Binder Design Notes: Point Mutations Against a VCBS Repeat-Containing Protein

The target is a VCBS repeat-containing protein from Flavobacterium; the sequence shown may be one domain of it.

Target sequence: MKIFFLSLMIFFSCHCYCQKNIEFHQKDQTQIKIKVVNNFEKLEITNSKNTKTQNIDYIETSITDKEMHFVTEDYNFDGYKDFAVYRTDDGMGVYTIYQIFIYNPANQQFKKLKMPLNYNPECDEFCDVQINKKRKTFQSSCRGGAKWHTDIWKFDKKQNLILTKK

Starting binder, a 63-residue minibinder: DFRRDYRQHLEQFRDQRPRIIRRFERAAPPGDRAAERHLRDILERYYEQFLRRVRRALEEALQ

Every structure and every outcome below is a structure prediction model's opinion of the interface, not a laboratory measurement.

1. The tyrosine 46 to glutamine variant is predicted to leave this binder far better able to bind the target than the starting design, so it becomes the current lead. Position 46 is in the binder's second helix. The tyrosine rests against the target's Ile63 and hydrogen-bonds to its Arg87 and Asp90. The glutamine keeps the Ile63 contact but loses both hydrogen bonds. Nearby, binder His38 gains a hydrogen bond to the backbone of target Asp90, and binder Arg56 now touches target Asn38. A smaller side chain may let these neighbors settle, but the contacts alone do not account for so large a gain.

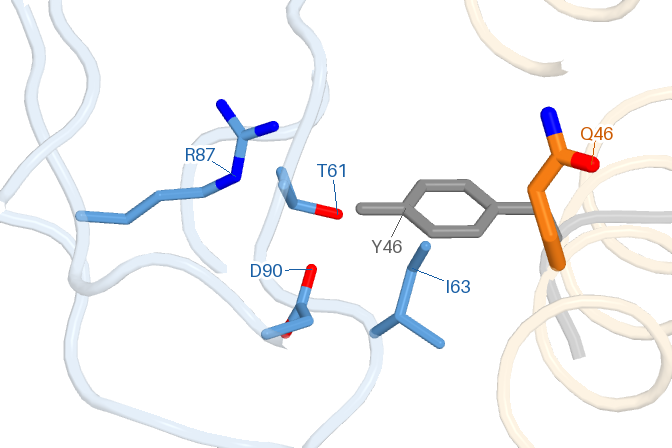
Close-up of tyrosine 46 to glutamine, with the old side chain in gray, the new one in orange, and the target's Thr61, Ile63, Arg87 and Asp90 in blue. Each close-up shows one of several predicted models, with close polar atoms joined by dashes; a bond that most other predictions lack is treated as absent in the text.

2. The isoleucine 20 to lysine variant, set against the current lead, is predicted to be a much weaker binder of the target, and the lead stays as it is. Position 20 is in the first helix, where the isoleucine makes only light contact with the target's Ile63. The model cannot place the lysine side chain with any confidence. A likely reason is polarity: a charged group gains little beside a greasy residue such as Ile63.

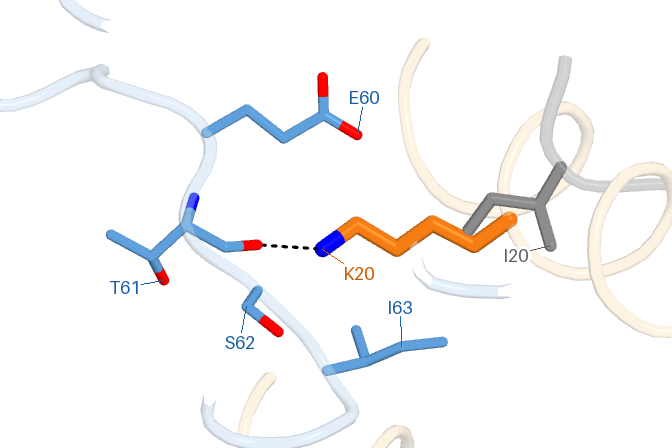
Close-up of isoleucine 20 to lysine, with the target's Glu60, Thr61, Ser62 and Ile63.

3. Binding was evaluated for glutamine 12 to tyrosine together with arginine 23 to asparagine, a pair that is predicted to hurt binding badly; the lead is unchanged. Both positions are in the first helix. Gln12 hydrogen-bonds to the backbone of target Tyr58 and touches Glu60; the tyrosine keeps only contact with Tyr58. Arg23 forms salt bridges with target Asp89 and Glu125 and lies against Ile97, whereas the asparagine only grazes Tyr95, Asp124 and Glu125. Losing a positive charge among acidic residues plausibly matters, but the pair does not show which mutation does the harm.

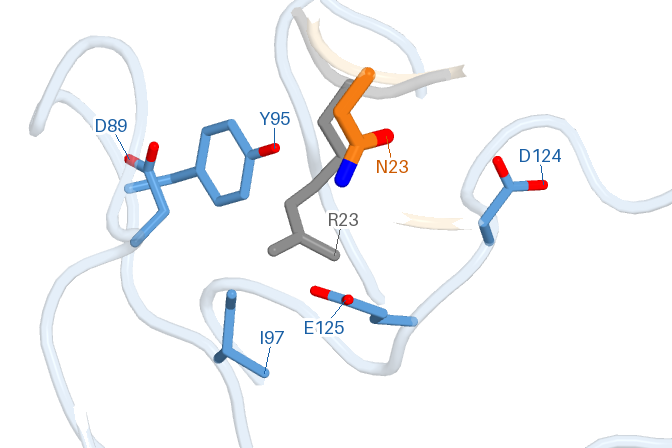
Close-up of arginine 23 to asparagine, with the target's Asp89, Tyr95, Ile97, Asp124 and Glu125.

4. Consider arginine 53 to leucine. Relative to the current lead, the predicted affinity of this binder for the target is greatly lowered, and the mutation is not kept. Arg53, in the second helix, forms a salt bridge with target Glu41 and hydrogen-bonds to Thr61 and to the backbone of Ile59. The leucine still touches Glu41 but can make none of those polar contacts. Binder Arg56 also loses its contact with target Asn38. In this version of the binder, the lost charge and hydrogen bonding are a reasonable explanation.

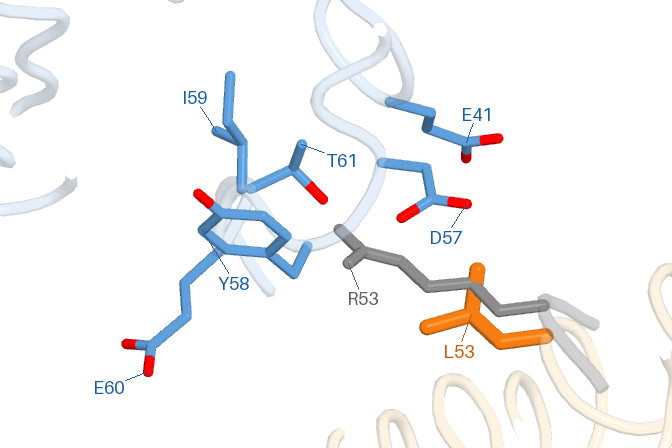
Close-up of arginine 53 to leucine, with the target's Glu41, Asp57, Tyr58, Ile59, Glu60 and Thr61.

5. The arginine 53 to tyrosine variant is expected to leave this binder far less able to bind the target than the current lead, which therefore stands. The tyrosine does more than the leucine of candidate 4: it touches target Glu41 and keeps a hydrogen bond to Thr61. It still lacks the salt bridge to Glu41 and the hydrogen bond to the backbone of Ile59. Binder Gln8 and Gln12 also lose contact with target Tyr58. The missing positive charge opposite Glu41 is again a plausible cost.

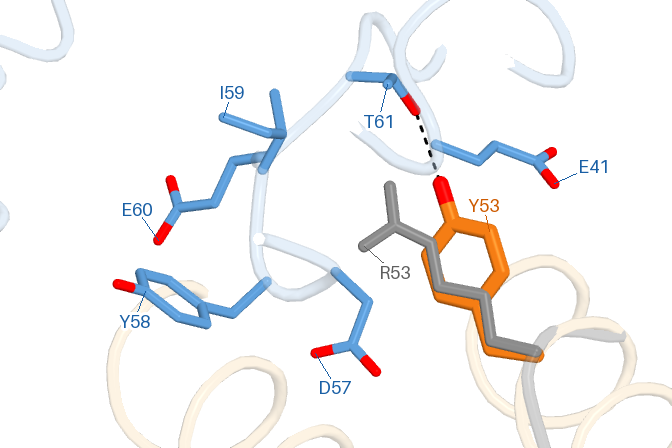
Close-up of arginine 53 to tyrosine, with the target's Glu41, Asp57, Tyr58, Ile59, Glu60 and Thr61.

6. The variant carrying arginine 22 to glycine and arginine 26 to glutamine, set against the current lead, is a weaker binder of the target by prediction, and the lead is retained. Both arginines are in the first helix and form salt bridges with target Asp124. Gly22 has no lasting contact with the target. Gln26 loses the salt bridge and the hydrogen bond to the backbone of Glu122, though the backbone-to-backbone hydrogen bond with Gly145 survives. Removing two positive charges near Asp124 probably contributes, but the two mutations cannot be separated.

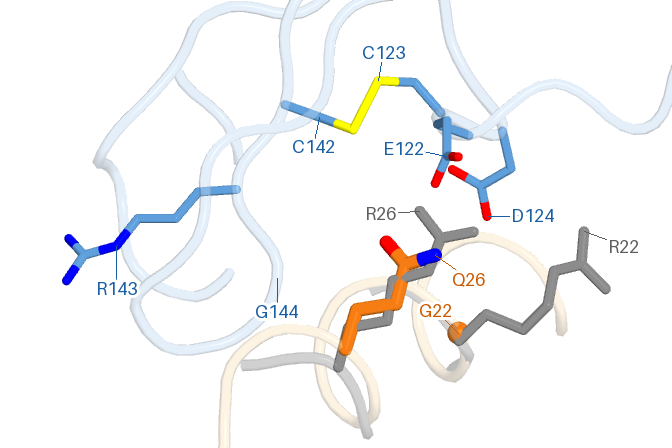
Close-up of arginine 26 to glutamine and arginine 22 to glycine, with the target's Glu122, Cys123, Asp124, Cys142, Arg143 and Gly144.

7. Binding was evaluated for glutamine 49 to arginine, which is predicted to hurt binding severely; the lead does not change. Position 49 is in the second helix, where the glutamine hydrogen-bonds to target Thr61. The arginine keeps that bond, adds one to the backbone of Thr61 and lies against Ile63. Elsewhere, binder Gln8 and Gln12 lose contact with target Tyr58, and Arg53 loses packing against Glu41. The local contacts look richer, so they do not explain the poor result.

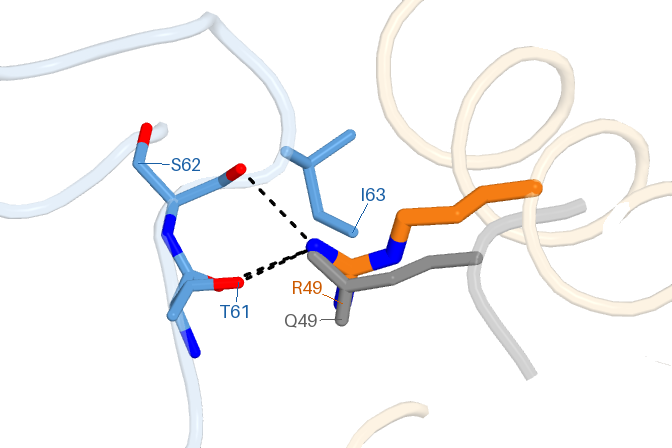
Close-up of glutamine 49 to arginine, with the target's Thr61, Ser62 and Ile63.

8. Consider glutamine 16 to arginine. Relative to the current lead, the affinity of this binder for the target is predicted to be raised, and this candidate becomes the new lead. Position 16 is in the first helix, where the glutamine merely touches target Glu60. The arginine forms salt bridges with Glu60 and Asp90, hydrogen-bonds to the backbone of Thr61 and reaches Ile63. It also sits near target Arg87, a like charge, and a few neighboring contacts disappear. The likeliest benefit is a positive charge placed near two acidic residues.

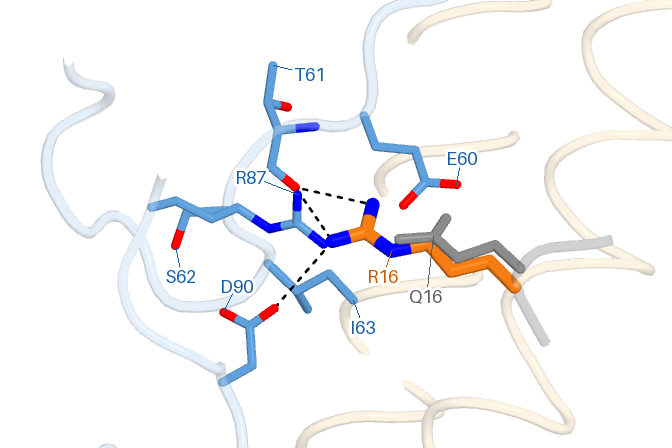
Close-up of glutamine 16 to arginine, with the target's Glu60, Thr61, Ser62, Ile63, Arg87 and Asp90.

9. The alanine 27 to glutamate variant is thought to leave this binder about as able to bind the target as the current lead, which is kept. Ala27, near the end of the first helix, makes only slight contact with target Met92 and Gly145. The glutamate reaches further, touching Met92 and Tyr95 and hydrogen-bonding to Tyr95. It also brings a negative charge close to target Asp89. That repulsion may cancel what the new contacts offer.

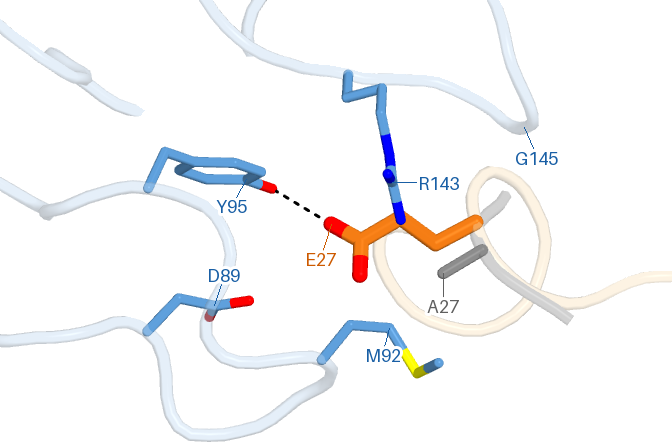
Close-up of alanine 27 to glutamate, with the target's Asp89, Met92, Tyr95, Arg143 and Gly145.

10. The variant with glutamine 12 to leucine and arginine 53 to aspartate, set against the current lead, is predicted to be a far weaker binder of the target, so the lead remains. Leu12 touches target Tyr58 and Glu60 but gives up the hydrogen bond to the backbone of Tyr58. Asp53 loses every favorable contact the arginine had and places a negative charge near target Glu41. Repulsion between these like charges is a natural suspect, although the leucine could share the blame.

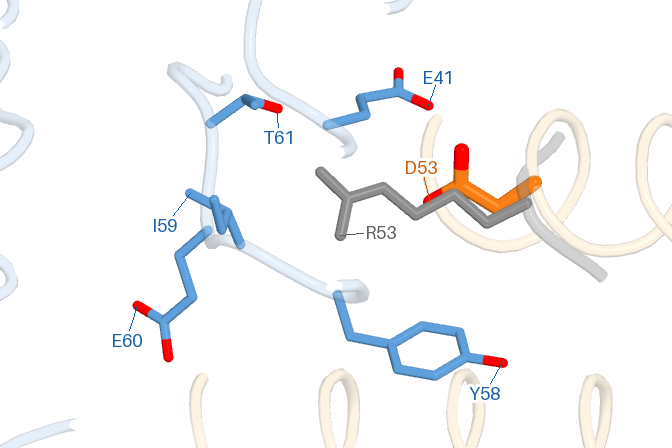
Close-up of arginine 53 to aspartate, with the target's Glu41, Tyr58, Ile59, Glu60 and Thr61.

11. Binding was evaluated for arginine 26 to lysine combined with arginine 56 to glutamine, which is predicted to hurt binding; the lead is not replaced. At position 26, the backbone-to-backbone hydrogen bond with target Gly145 is present before and after. At position 56, in the second helix, the arginine touches target Asn38 and forms a salt bridge with Glu41, while the glutamine has only a hydrogen bond to Asn38. Binder Asp5 and His9 also lose contacts with target Tyr58. The lost charge pairing with Glu41 may matter, but the pair leaves this unproven.

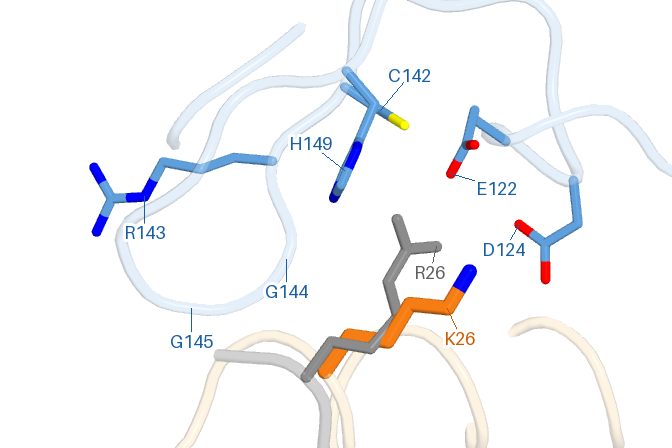
Close-up of arginine 26 to lysine, with the target's Glu122, Asp124, Cys142, Arg143, Gly144, Gly145 and His149.

12. Consider proline 18 to alanine with alanine 28 to tryptophan. Relative to the current lead, the predicted affinity of this binder for the target is raised, and the double mutant takes over as lead. Position 18, in the first helix, has no lasting contact with the target either way. Position 28 is in the loop after that helix. Its alanine touches nothing consistently, whereas the tryptophan lies against target Gly91 and Met92. A large aromatic surface beside Met92 is a plausible source of the gain, but the proline change may contribute too.

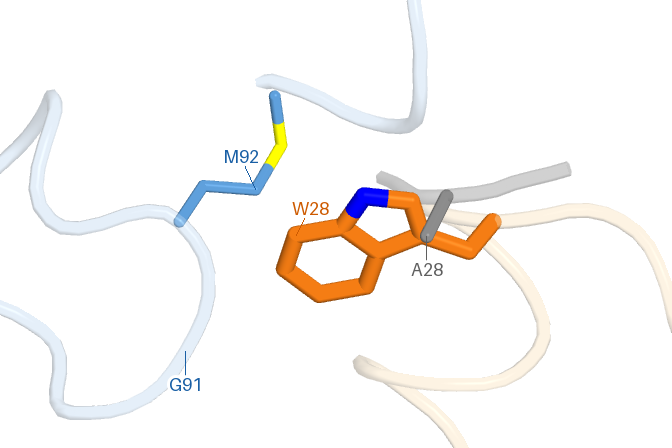
Close-up of alanine 28 to tryptophan, with the target's Gly91 and Met92.

13. The arginine 53 to leucine variant, now tried on the new lead, is predicted to leave this binder just as able to bind the target; the lead is kept. The local losses match those in candidate 4: the salt bridge to target Glu41 and the hydrogen bonds to Thr61 and to the backbone of Ile59. Yet the large predicted penalty is gone. The mutations at positions 16, 18 and 28 have been added since then, so the rest of the interface may now depend less on Arg53. The contacts do not show how.

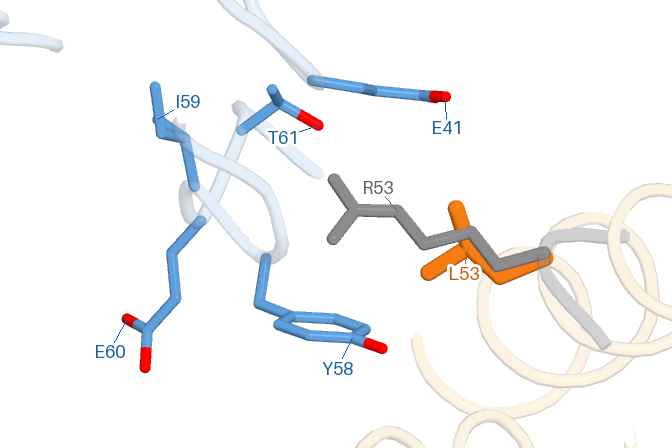
Close-up of arginine 53 to leucine, with the target's Glu41, Tyr58, Ile59, Glu60 and Thr61.

14. The glutamine 12 to phenylalanine variant, set against the current lead, is by prediction an equivalent binder of the target, and the lead stays in place. The glutamine's hydrogen bond to the backbone of target Tyr58 is lost. In exchange, the phenylalanine touches Tyr58, Ile59 and Glu60. Around it, binder Asp5 loses its contacts with Tyr58 while Gln8 gains a hydrogen bond there. Extra aromatic and greasy contact may roughly repay the lost polar one.

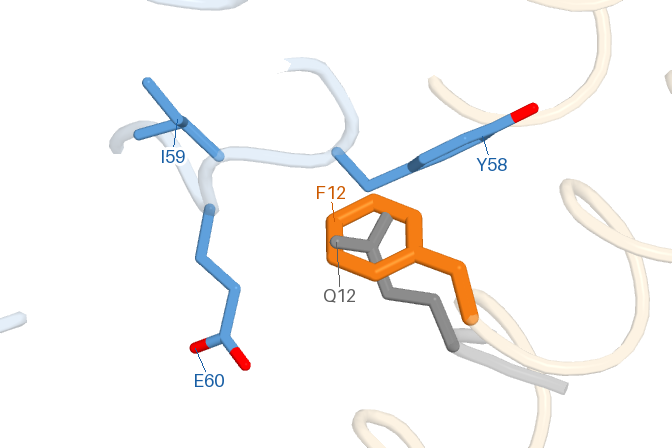
Close-up of glutamine 12 to phenylalanine, with the target's Tyr58, Ile59 and Glu60.

15. Binding was evaluated for glutamine 12 to lysine paired with arginine 23 to methionine, which is predicted neither to help nor to hurt binding; the lead carries on. Lys12 still touches target Tyr58 but loses the backbone hydrogen bond and the contact with Glu60. Arg23 has salt bridges with target Asp89, Asp124 and Glu125, and the methionine replaces them with contacts to Asp90 and Gly91. On charge alone a penalty would be expected, so the contacts do not explain this neutral result.

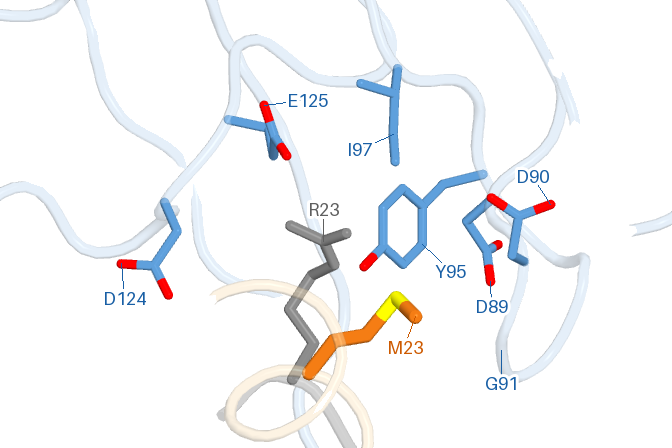
Close-up of arginine 23 to methionine, with the target's Asp89, Asp90, Gly91, Tyr95, Ile97, Asp124 and Glu125.

16. Consider alanine 27 to leucine with arginine 45 to lysine. Relative to the current lead, the affinity of this binder for the target is predicted to be lowered, and neither mutation is adopted. Ala27 touches target Met92; the leucine touches Gly144 instead. Arg45, in the second helix, lies against target Ile63 and forms a salt bridge with Asp65. The lysine has the same charge but hardly meets Ile63 and lacks the salt bridge. That loss may matter, though the leucine cannot be cleared.

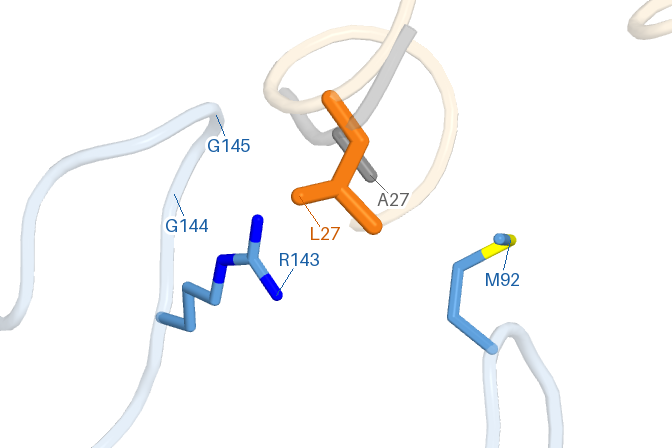
Close-up of alanine 27 to leucine, with the target's Met92, Arg143, Gly144 and Gly145.

17. The arginine 53 to lysine variant is thought, on the model's evidence, to leave this binder about as able to bind the target as the current lead, which is unchanged. The lysine keeps the positive charge but makes only faint contact with target Glu41, losing the arginine's hydrogen bonds to Thr61 and to the backbone of Ile59. Like the leucine of candidate 13, it suggests that this lead does not rely heavily on the contacts of Arg53.

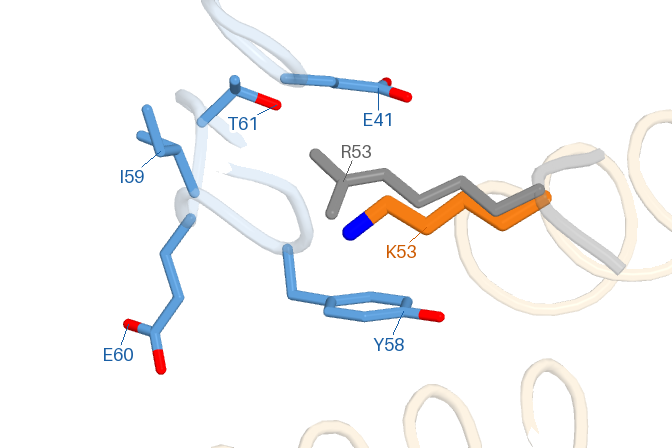
Close-up of arginine 53 to lysine, with the target's Glu41, Tyr58, Ile59, Glu60 and Thr61.

18. The arginine 16 to glutamine variant, set against the current lead, is predicted to be an equivalent binder of the target, and the lead keeps its arginine. This mutation reverses candidate 8. The glutamine touches only target Glu60, giving up the salt bridges with Glu60 and Asp90, the hydrogen bond to the backbone of Thr61 and the contact with Ile63. The arginine's earlier predicted benefit therefore seems to depend on the rest of the binder, which has since changed at positions 18 and 28.

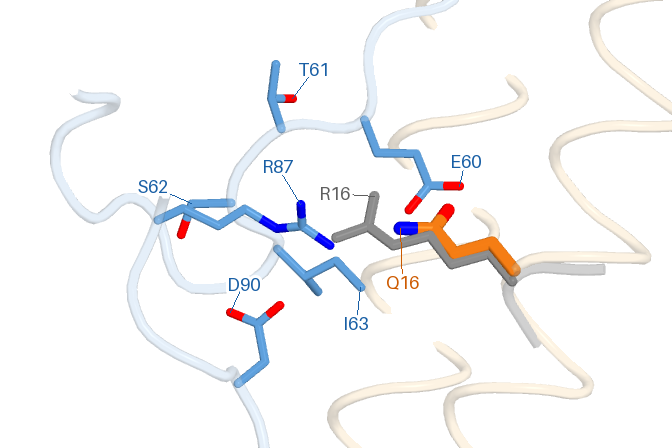
Close-up of arginine 16 to glutamine, with the target's Glu60, Thr61, Ser62, Ile63, Arg87 and Asp90.

19. Binding was evaluated for arginine 19 to methionine together with isoleucine 20 to valine, which is predicted to hurt binding strongly; the lead is not displaced. Arg19, in the first helix, forms salt bridges with target Glu60 and Glu125. The methionine still touches Asp124 and Glu125 but cannot pair with their charges. Val20 loses the light contact that Ile20 had with target Ile63. Binder Arg16 also loses its salt bridge with Glu60. The missing charge at position 19 is the likelier cause, but the pair does not settle it.

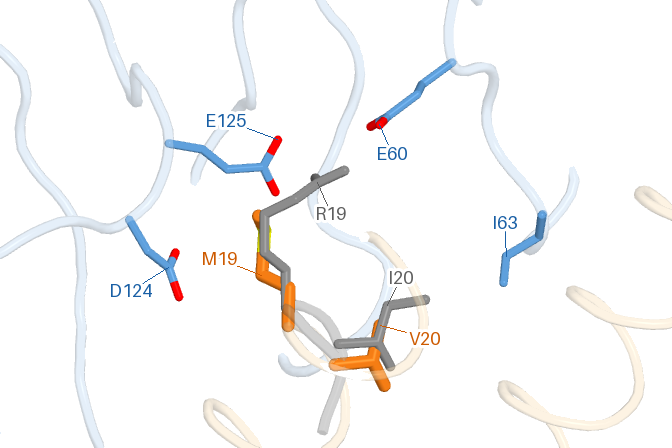
Close-up of arginine 19 to methionine and isoleucine 20 to valine, with the target's Glu60, Ile63, Asp124 and Glu125.

The overall best is the lead set by candidate 12. It carries tyrosine 46 to glutamine, glutamine 16 to arginine, proline 18 to alanine and alanine 28 to tryptophan, and it is predicted to bind far better than the starting design.

Final binder: DFRRDYRQHLEQFRDRRARIIRRFERAWPPGDRAAERHLRDILERQYEQFLRRVRRALEEALQ

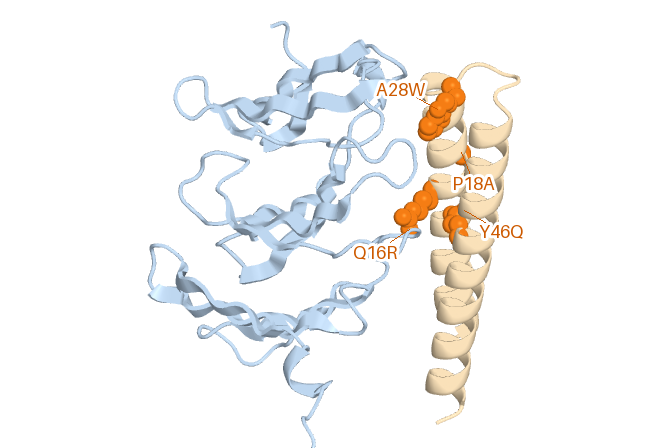
The whole final complex, with the target in pale blue, the binder in pale orange, and the side chains that differ from the start shown as orange spheres.

What this target wants from a binder, according to the predictions, is positive charge spread along an acidic surface, with a few well-placed greasy contacts. In the first helix, arginines at 19, 22, 23 and 26 face target residues such as Glu60, Asp89, Asp124 and Glu125. The predictions favor keeping 19, 22 and 26 as arginine, though each was changed only alongside another position. Position 23 is less clear: asparagine was in a pair that did badly, methionine in one that did no harm.

Isoleucine is favored at 20, near target Ile63, and lysine there is the clearest thing to avoid. At 28, tryptophan beside Met92 looks favorable, with credit shared with alanine at 18. Position 27 tolerates glutamate, while leucine there appeared only in a weaker pair. Position 12 accepts glutamine or phenylalanine in the final lead.

In the second helix, glutamine is favored over tyrosine at 46 and over arginine at 49, even though the contacts explain neither preference well. Arginine at 45, near Asp65, and at 56, near Glu41, looks worth keeping, again on evidence from pairs.

Two positions teach caution. Arginine at 16 helped when introduced, yet glutamine later did equally well. At 53, leucine was costly in an early lead and harmless in the final one, where lysine was harmless too; tyrosine did badly in the early lead, and aspartate, beside Glu41, was part of a poor pair. The predictions therefore favor avoiding negative charge near the target's acidic residues, and retesting a mutation whenever the surrounding binder changes.